Changing a minibinder against LuxO

The target was the sigma-54 factor interaction domain of the regulatory protein LuxO from Vibrio cholerae serotype O1.

Target sequence: FIGSSQTMQAVYRTIDSAASSKASIFITGESGTGKEVCAEAIHAASKRGDKPFIAINCAAIPKDLIESELFGHVKGAFTGAATERQGAAEAADGGTLFLDELCEMDLDLQTKLLRFIQTGTFQKVGSSKMKSVDVRFVCATNRDPWKEVQEGRFREDLYYRLYVIPLHLPPLRARGDDVIEIAYSLLGFMSKEEGKDFVRLSAEVVERFRQYEWPGNVRQLQNVLRNVVV

Starting binder sequence: SDDADVDSAEGRRKVRAYKRHLLRAIRRLREEVDDPEAVAFHSEQIVRQPLAPAKELSRSMKRRVARLVREELARE

The predicted pose of the binder on its target:
Amino acid sequence: FIGSSQTMQAVYRTIDSAASSKASIFITGESGTGKEVCAEAIHAASKRGDKPFIAINCAAIPKDLIESELFGHVKGAFTGAATERQGAAEAADGGTLFLDELCEMDLDLQTKLLRFIQTGTFQKVGSSKMKSVDVRFVCATNRDPWKEVQEGRFREDLYYRLYVIPLHLPPLRARGDDVIEIAYSLLGFMSKEEGKDFVRLSAEVVERFRQYEWPGNVRQLQNVLRNVVV
Amino acid sequence: SDDADVDSAEGRRKVRAYKRHLLRAIRRLREEVDDPEAVAFHSEQIVRQPLAPAKELSRSMKRRVARLVREELARE
């Protein structure tokens, strides 16, 4: 992470304090604020840093396949289940399971996730055999999770099982001059990659960057700068 | 004006709901984390989290919720 702003100091302290614990970490923040980078940093700093880090992006997987991706399935569990498959939960045993875009998960799967979190046990799709694992949870969403609970799209009991150590990634517009610090770091990296000499941003560009709201956050800044370098 | 918002039926419902949320979250934290210094730090982060209900609450509602939460936790 890059940024010396006061708003990011709570983030850095949370990472340091939380990394040695088994407690679940609940990351919130707008798209492009670095929730995935944050989850990786927590894992790397933890006592499980040399163990598996397994990520599931609930928005990137078709909803009818998420259960199989998470818990696996046995041969013949459903039409098209030609072979047995290990799920993310088993692959993350001894390590960390990162659940990105958690609020995209439907209510039926949330029920199964809750039981998995409570007991450390799960069943592959199509099996009655219980498997047991030791997994640390990190989860993330770009939604307001409490609003999702109040509107009935997210289970309240699941929320409080995962919402133990909160970590909010502030939007780039709220990070003071971090946008400039990050811009120069990215420009330095991109200039090296392209074999170009980086000089600096004009005062006019710096002031424009400070005033812009950055709805795409760091990802948007990176895209803007890449277009300038190339 | 802020005081009137806190005392309305809607304001009272928002205050109660947010209080319940914060208390439940802090109790979960206390169950899972042993280090008292870490608990104090993370509890403050829970109180300060910019959740949608917090964004909809007036300054006086936020102050009232924070006071009620601290009083409730002190009785424990």
């Amino acid at each position: 992470f890059i940024g010396s702003s006061q708003t990011m100091q709570a983030v850095y302290r949370t990472i340091d304090s939380a990394a040695s614990s088994k407690a679940s970490i609940f990351i919130t923040g707008e798209s492009g604020t670095g929730k995935e980078v944050c989850a990786e940093a927590i894992h790397a700093a933890s006592k499980r840093g040399d163990k598996p880090f397994i990520a599931i992006n609930c928005a990137a997987i078709p909803k009818d396949l998420i259960e199989s991706e998470l818990f696996g399935h046995v041969k013949g569990a459903f039409t098209g289940a030609a072979t047995e498959r290990q799920g993310a939960a088993e692959a993350a045993d001894g390590g960390t399971l990162f659940l990105d875009e958690l609020c995209e998960m439907d209510l039926d799967l949330q029920t199964k996730l809750l039981r998995f979190i409570q007991t450390g046990t799960f069943q592959k799709v199509g099996s009655s055999k219980m498997k047991s694992v030791d997994v640390r949870f990190v989860c993330a969403t770009n939604r307001d999770p409490w609003k999702e609970v109040q509107e009935g799209r997210f289970r309240e009991d699941l929320y409080y099982r995962l919402y133990v150590i909160p970590l909010h990634l502030p939007p780039l517009r709220a990070r003071g001059d971090d946008v400039i610090e990050i811009a120069y770091s990215l420009l330095g990296f991109m200039s090296k990659e392209e074999g170009k000499d980086f000089v600096r941003l004009s005062a006019e560009v710096v002031e424009r960057f400070r005033q812009y709201e950055w709805p795409g956050n760091v990802r948007q800044l990176q895209n803007v700068l890449r277009n300038v370098v190339v | 004006s802020d005081d009137a918002d806190v005392d309305s039926a809607e304001g009272r419902r928002k205050v109660r709901a947010y209080k319940r949320h914060l208390l439940r979250a802090i109790r979960r934290l206390r169950e899972e984390v042993d280090d008292p210094e870490a608990v104090a730090f993370h509890s403050e982060q829970i109180v300060r989290q910019p959740l949608a209900p917090a964004k909809e609450l007036s300054r006086s509602m936020k102050r009232r919720v924070a006071r009620l939460v601290r009083e409730e936790l002190a009785r424990e």

All structures and outcomes described here were predicted by computation, and none was measured in an experiment.

The first mutant carried A38F. Ala38, in the binder's third helix, only grazed target Ser17. The change was predicted to weaken binding. The new ring lay against target Ser17, Ala18, Ser21 and Ile165, but binder Val33, Phe41 and Pro50 each lost a contact, suggesting that its bulk displaced other parts of the interface.

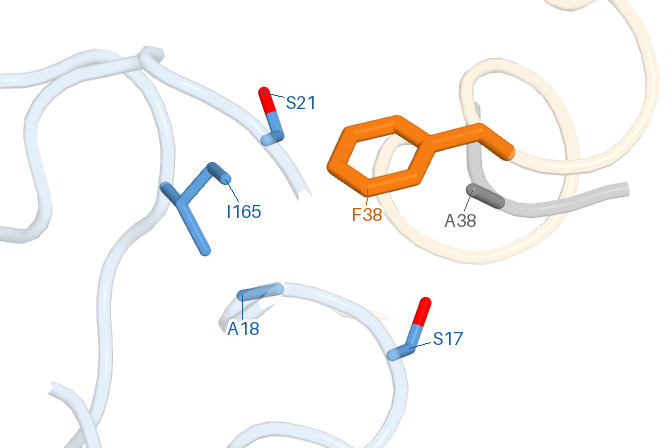
A38F beside target Ser17, Ala18, Ser21 and Ile165, with the old side chain gray, the new one orange and target residues blue. Here and below, any dashes link polar atoms that lie close in one sampled model; the text follows the consensus of the predictions, so the two can differ.

P53R replaced a third-helix proline that rested on target Trp146. It was computed to be strongly favorable, and this mutant became the parent sequence. Arg53 formed a salt bridge with target Asp144 and a hydrogen bond to Thr28. In this setting, a long, positive side chain probably helped by reaching polar partners that proline could not engage.

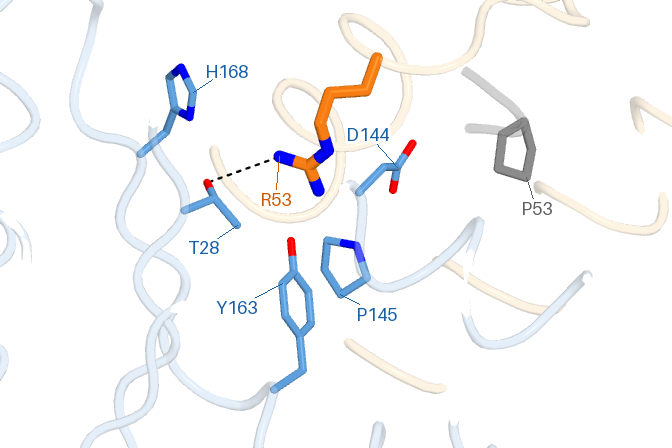
P53R near target Thr28 and Asp144, with the old binder laid onto the new pose.

R20E reversed a charge in the second helix, where Arg20 had no lasting contact with the target. Predicted binding was essentially unchanged. Glu20 found no partner either, which probably explains the indifference.

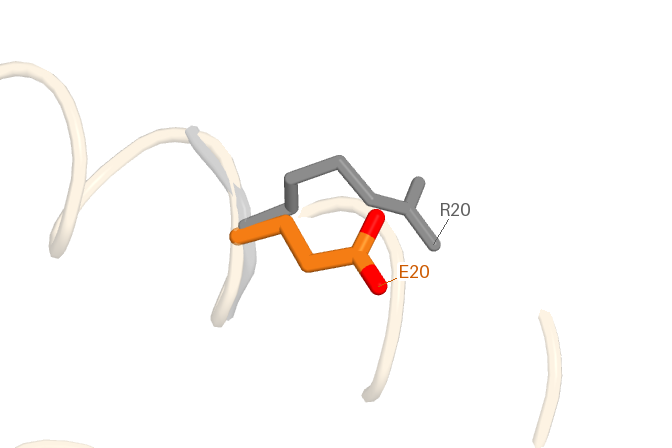
R20E, with no target residue near enough to draw.

E32D shortened a second-helix acid lying against target Val164. The computed effect was neutral. Asp32 still reached Val164, so either length apparently served.

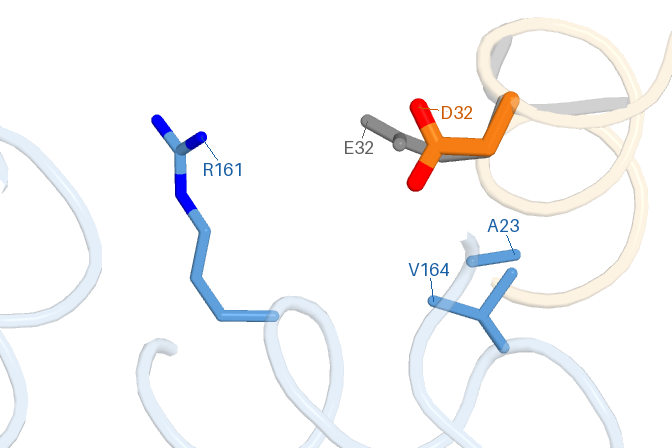
E32D near target Ala23, Arg161 and Val164.

Q49M altered a third-helix glutamine that touched target His168. This was computed to be unfavorable. Met49 spread across target Pro166, Leu167 and His168, so the contacts offer no clear explanation. Touching more of the target did not guarantee an improvement.

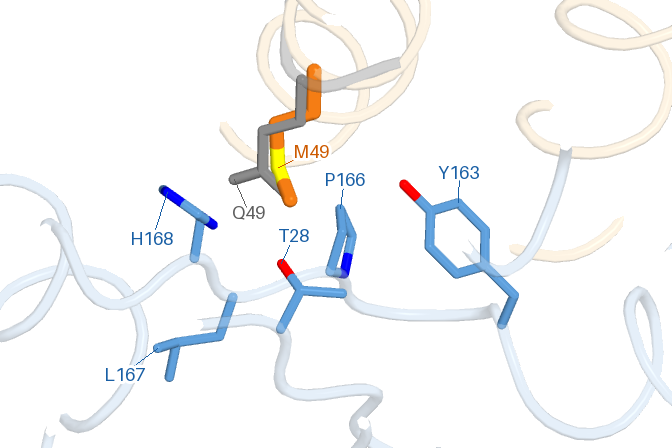
Q49M beside target Pro166, Leu167 and His168.

R24F+F41Y+E56I changed Arg24, which paired with target Glu156 and leaned on Tyr160; Phe41, which covered target Ala10, Arg13 and Thr14; and loop residue Glu56, which skimmed target Gln150. Binding was predicted to weaken greatly. Phe24 still met target Tyr160, Tyr41 hydrogen-bonded to target Thr14 and the Ala10 backbone, and Ile56 stayed peripheral. The lost salt bridge may have contributed, but that change was not isolated.

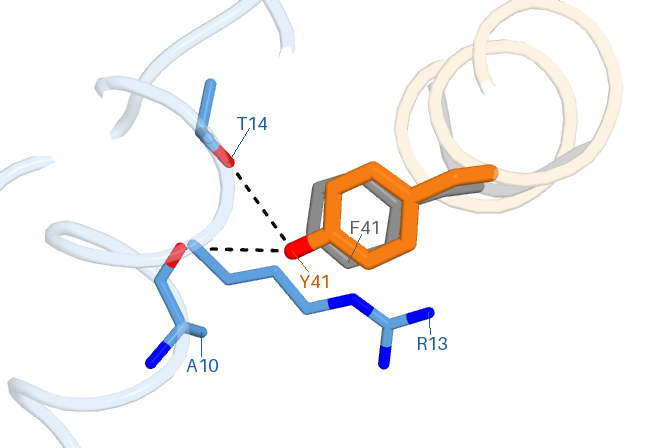
F41Y from the combined mutant, beside target Ala10, Arg13 and Thr14.

H21F+R24Y+Q49M revisited Arg24 and Gln49 and also replaced second-helix His21, which sat among target Trp146, Tyr159 and Tyr160 and hydrogen-bonded to Tyr160. The combination was computed to be highly unfavorable. The binder could not be placed reliably, so its new contacts are unknown. Removing neighboring polar anchors together is one possible cause.

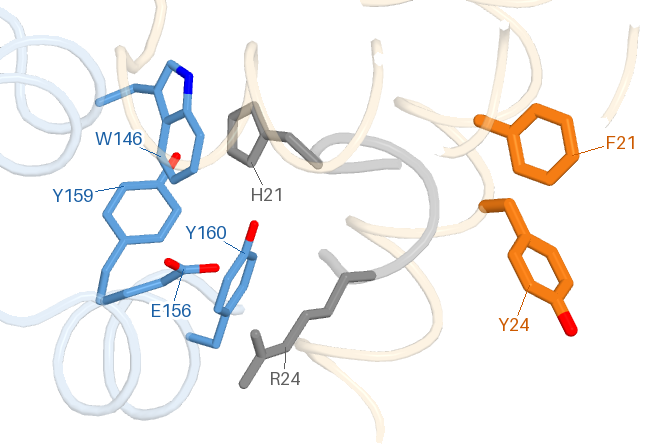
H21F and R24Y near target Trp146, Glu156, Tyr159 and Tyr160, with the mutant laid onto the earlier design's pose.

F41Y was then tried alone, at the ring covering target Ala10, Arg13 and Thr14. It made little difference to predicted binding. Tyr41 again bonded to target Thr14 and the Ala10 backbone, perhaps only repaying the cost of taking its hydroxyl out of water. This suggests that the earlier loss with R24F+F41Y+E56I involved the other changes.

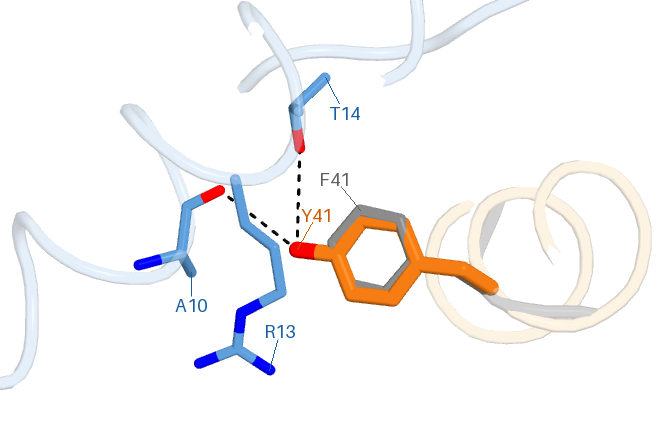
F41Y alone, beside target Ala10, Arg13 and Thr14.

F41W+R53E+E56S changed the same ring, the arginine bound to target Asp144 and Thr28, and the glutamate near target Gln150. The set was predicted to weaken binding. Trp41 hydrogen-bonded to target Thr14 and Glu53 to target His168, while Ser56 had no stable partner. Putting an acid near Asp144 in place of a salt bridge was a plausible cost, though the other changes may have shared the blame.

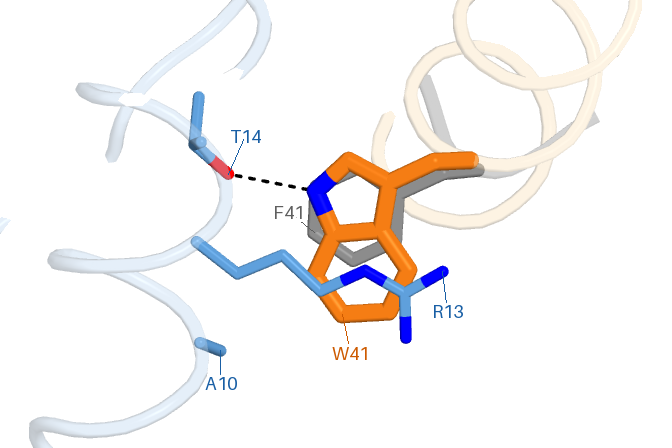
F41W beside target Ala10, Arg13 and Thr14.

A25L+H42F+P50V spanned both contacting helices. Ala25 touched target Tyr160 and Tyr163, His42 lay on target Thr14 and Ile165 with a hydrogen bond to Ser17, and Pro50 just brushed target Tyr163. Together the changes were predicted to strengthen binding, and they joined P53R in the parent sequence. Leu25 extended to target Tyr159, Phe42 covered target Thr14, Ser17, Ala18 and Ile165, and Val50 settled against target Tyr163. Fuller nonpolar packing probably helped, although no single change can take the credit.

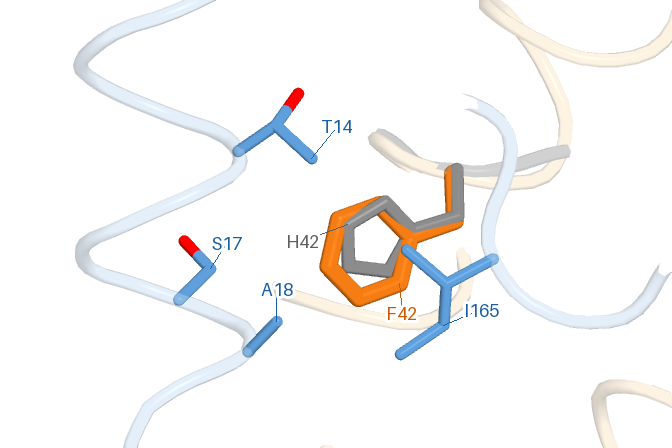
H42F among target Thr14, Ser17, Ala18 and Ile165.

R24Y+L25M+F41Y replaced the arginine paired with target Glu156, the leucine on target Tyr159, Tyr160 and Tyr163, and the ring over target Arg13. It was computed to be about level with the new parent sequence. Tyr24 lay on target Tyr160, Met25 kept the leucine's partners, and Tyr41 bonded to the target Ala10 backbone. The Glu156 salt bridge thus seemed dispensable in this combination.

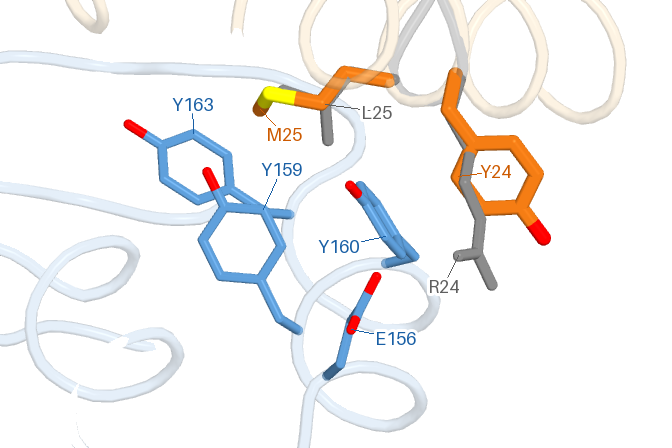
L25M and R24Y near target Glu156, Tyr159, Tyr160 and Tyr163.

R24V+L29F+V33F changed Arg24 again, along with Leu29 on target Val164 and loop residue Val33 on target Ile165. A large weakening of binding was predicted. Val24 kept only target Tyr160. Both new rings touched Ile165, and Phe33 also reached target Ser21 and Ala23, but binder Glu32, Phe41 and Phe42 lost contacts. As with A38F, crowding near Ile165 is a reasonable guess.

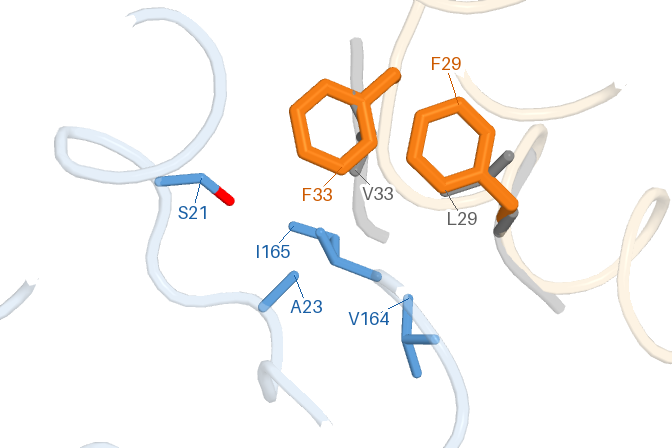
V33F and L29F near target Ser21, Ala23, Val164 and Ile165.

L25M+Q45H+I46A altered Leu25 on the target's tyrosines, Gln45 at the fringe of target Ala10 and Pro166, and Ile46 on Pro166. The result was computed to be very unfavorable. Met25 traded target Tyr159 for Pro166, His45 met target Thr14 and bonded to the Pro166 backbone, and Ala46 still touched Pro166. Binder Val33, Phe41 and Phe42 lost contacts. Since Met25 had been tolerated in another combination, the ring at 45 or the smaller side chain at 46 seems the likelier cause.

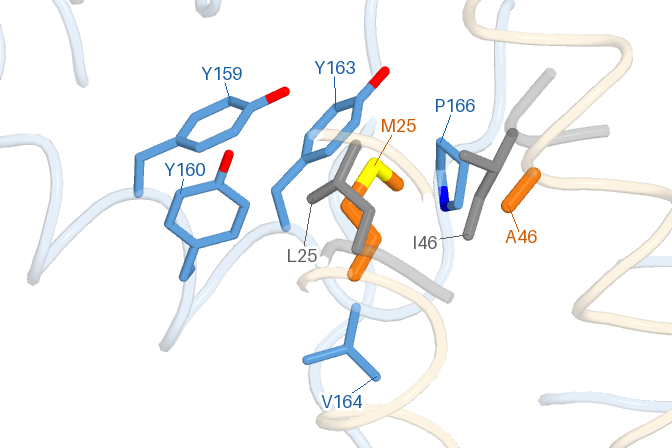
L25M and I46A near target Tyr159, Tyr160, Tyr163 and Pro166.

E37K reversed a third-helix charge that scarcely reached target Arg13. Predicted binding held steady. Lys37 made no consistent contact, so this position probably contributed little.

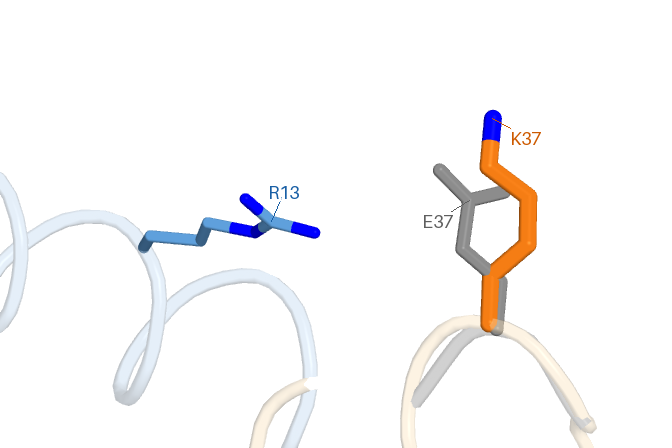
E37K near target Arg13.

R28M replaced a second-helix arginine that hydrogen-bonded to the backbone of target Tyr160 and Arg161, close to the latter's positive charge. The change was computed to be neutral. Met28 rested on Tyr160, and this packing, with relief from repulsion, may have offset the lost bonds.

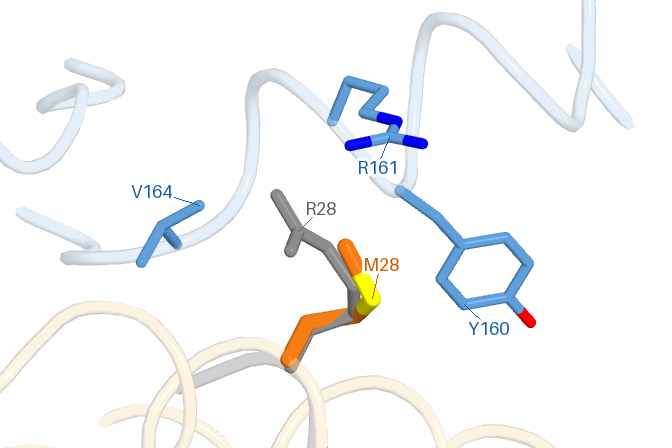
R28M near target Tyr160, Arg161 and Val164.

I46R changed the third-helix isoleucine seated on target Pro166. It was predicted to weaken binding sharply. Arg46 kept that contact and bonded to the target Val164 backbone, but binder Tyr18, His21 and Leu29 lost interactions with target Trp146, Tyr159 and Val164, respectively. A long, charged residue at this nonpolar spot probably unsettled the neighboring helix.

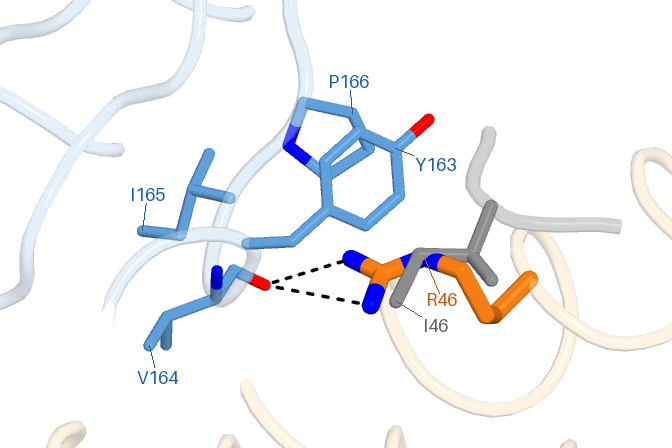
I46R beside target Tyr163, Val164, Ile165 and Pro166.

L25A+Q49T+R53P changed Leu25 on the target's tyrosines, Gln49 on target Pro166 and His168, and Arg53, bonded to target Thr28, Asp144 and Tyr163. Binding was predicted to stay about the same, and the parent sequence was kept. Ala25 and Thr49 made only faint contact, and Pro53 touched Asp144 without a salt bridge. Elsewhere, binder Glu37 paired with target Arg13 and binder Ile46 met target Tyr163. These may have compensated, but the contacts do not fully explain the result, and the value of Arg53 apparently depended on the surrounding sequence.

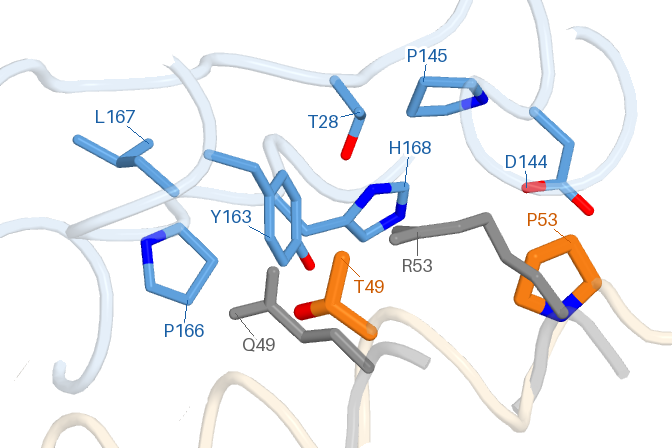
Q49T and R53P near target Thr28, Asp144, Tyr163, Pro166 and His168.

The best design overall was A25L+H42F+P50V+P53R. It was computed to be far more favorable than the start, and its interface was predicted with confidence.

Final binder sequence: SDDADVDSAEGRRKVRAYKRHLLRLIRRLREEVDDPEAVAFFSEQIVRQVLARAKELSRSMKRRVARLVREELARE

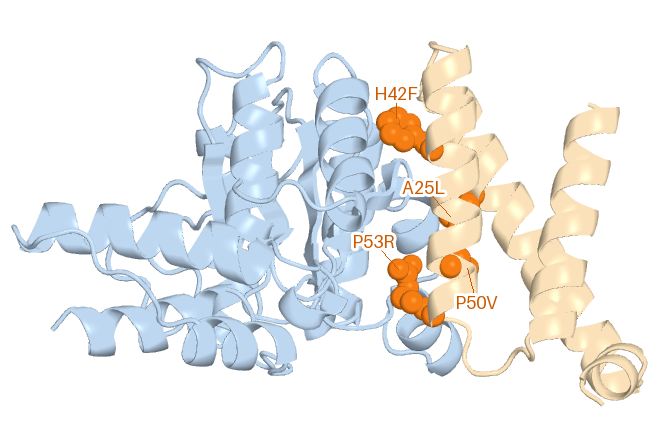
The final complex, with the target pale blue, the binder pale orange and the side chains changed from the start as orange spheres.

The predictions favored a binder with a nonpolar center and polar contacts around it. On the second helix, Tyr18, His21 and Leu25 met the aromatic patch of target Trp146, Tyr159, Tyr160 and Tyr163, with histidine supplying hydrogen bonds as well. On the third, aromatic rings at 41 and 42 covered the target helix around Thr14, while the branched, nonpolar Ile46 and Val50 met target Pro166 and Tyr163. Leu25, Phe42 and Val50 were favored as a group. Arginine at 53, facing target Asp144, gave the clearest single gain, although one combination managed without it. Arginine was also the safer choice at 24, opposite target Glu156.

The predictions tolerated the changes tried at binder positions 20, 28, 32 and 37. They disfavored phenylalanine at 38, arginine at 46 and methionine at 49. On the less direct evidence of combined changes, they also argued against large rings at 29 and 33, an acid at 53, alanine at 46 and the removal of His21.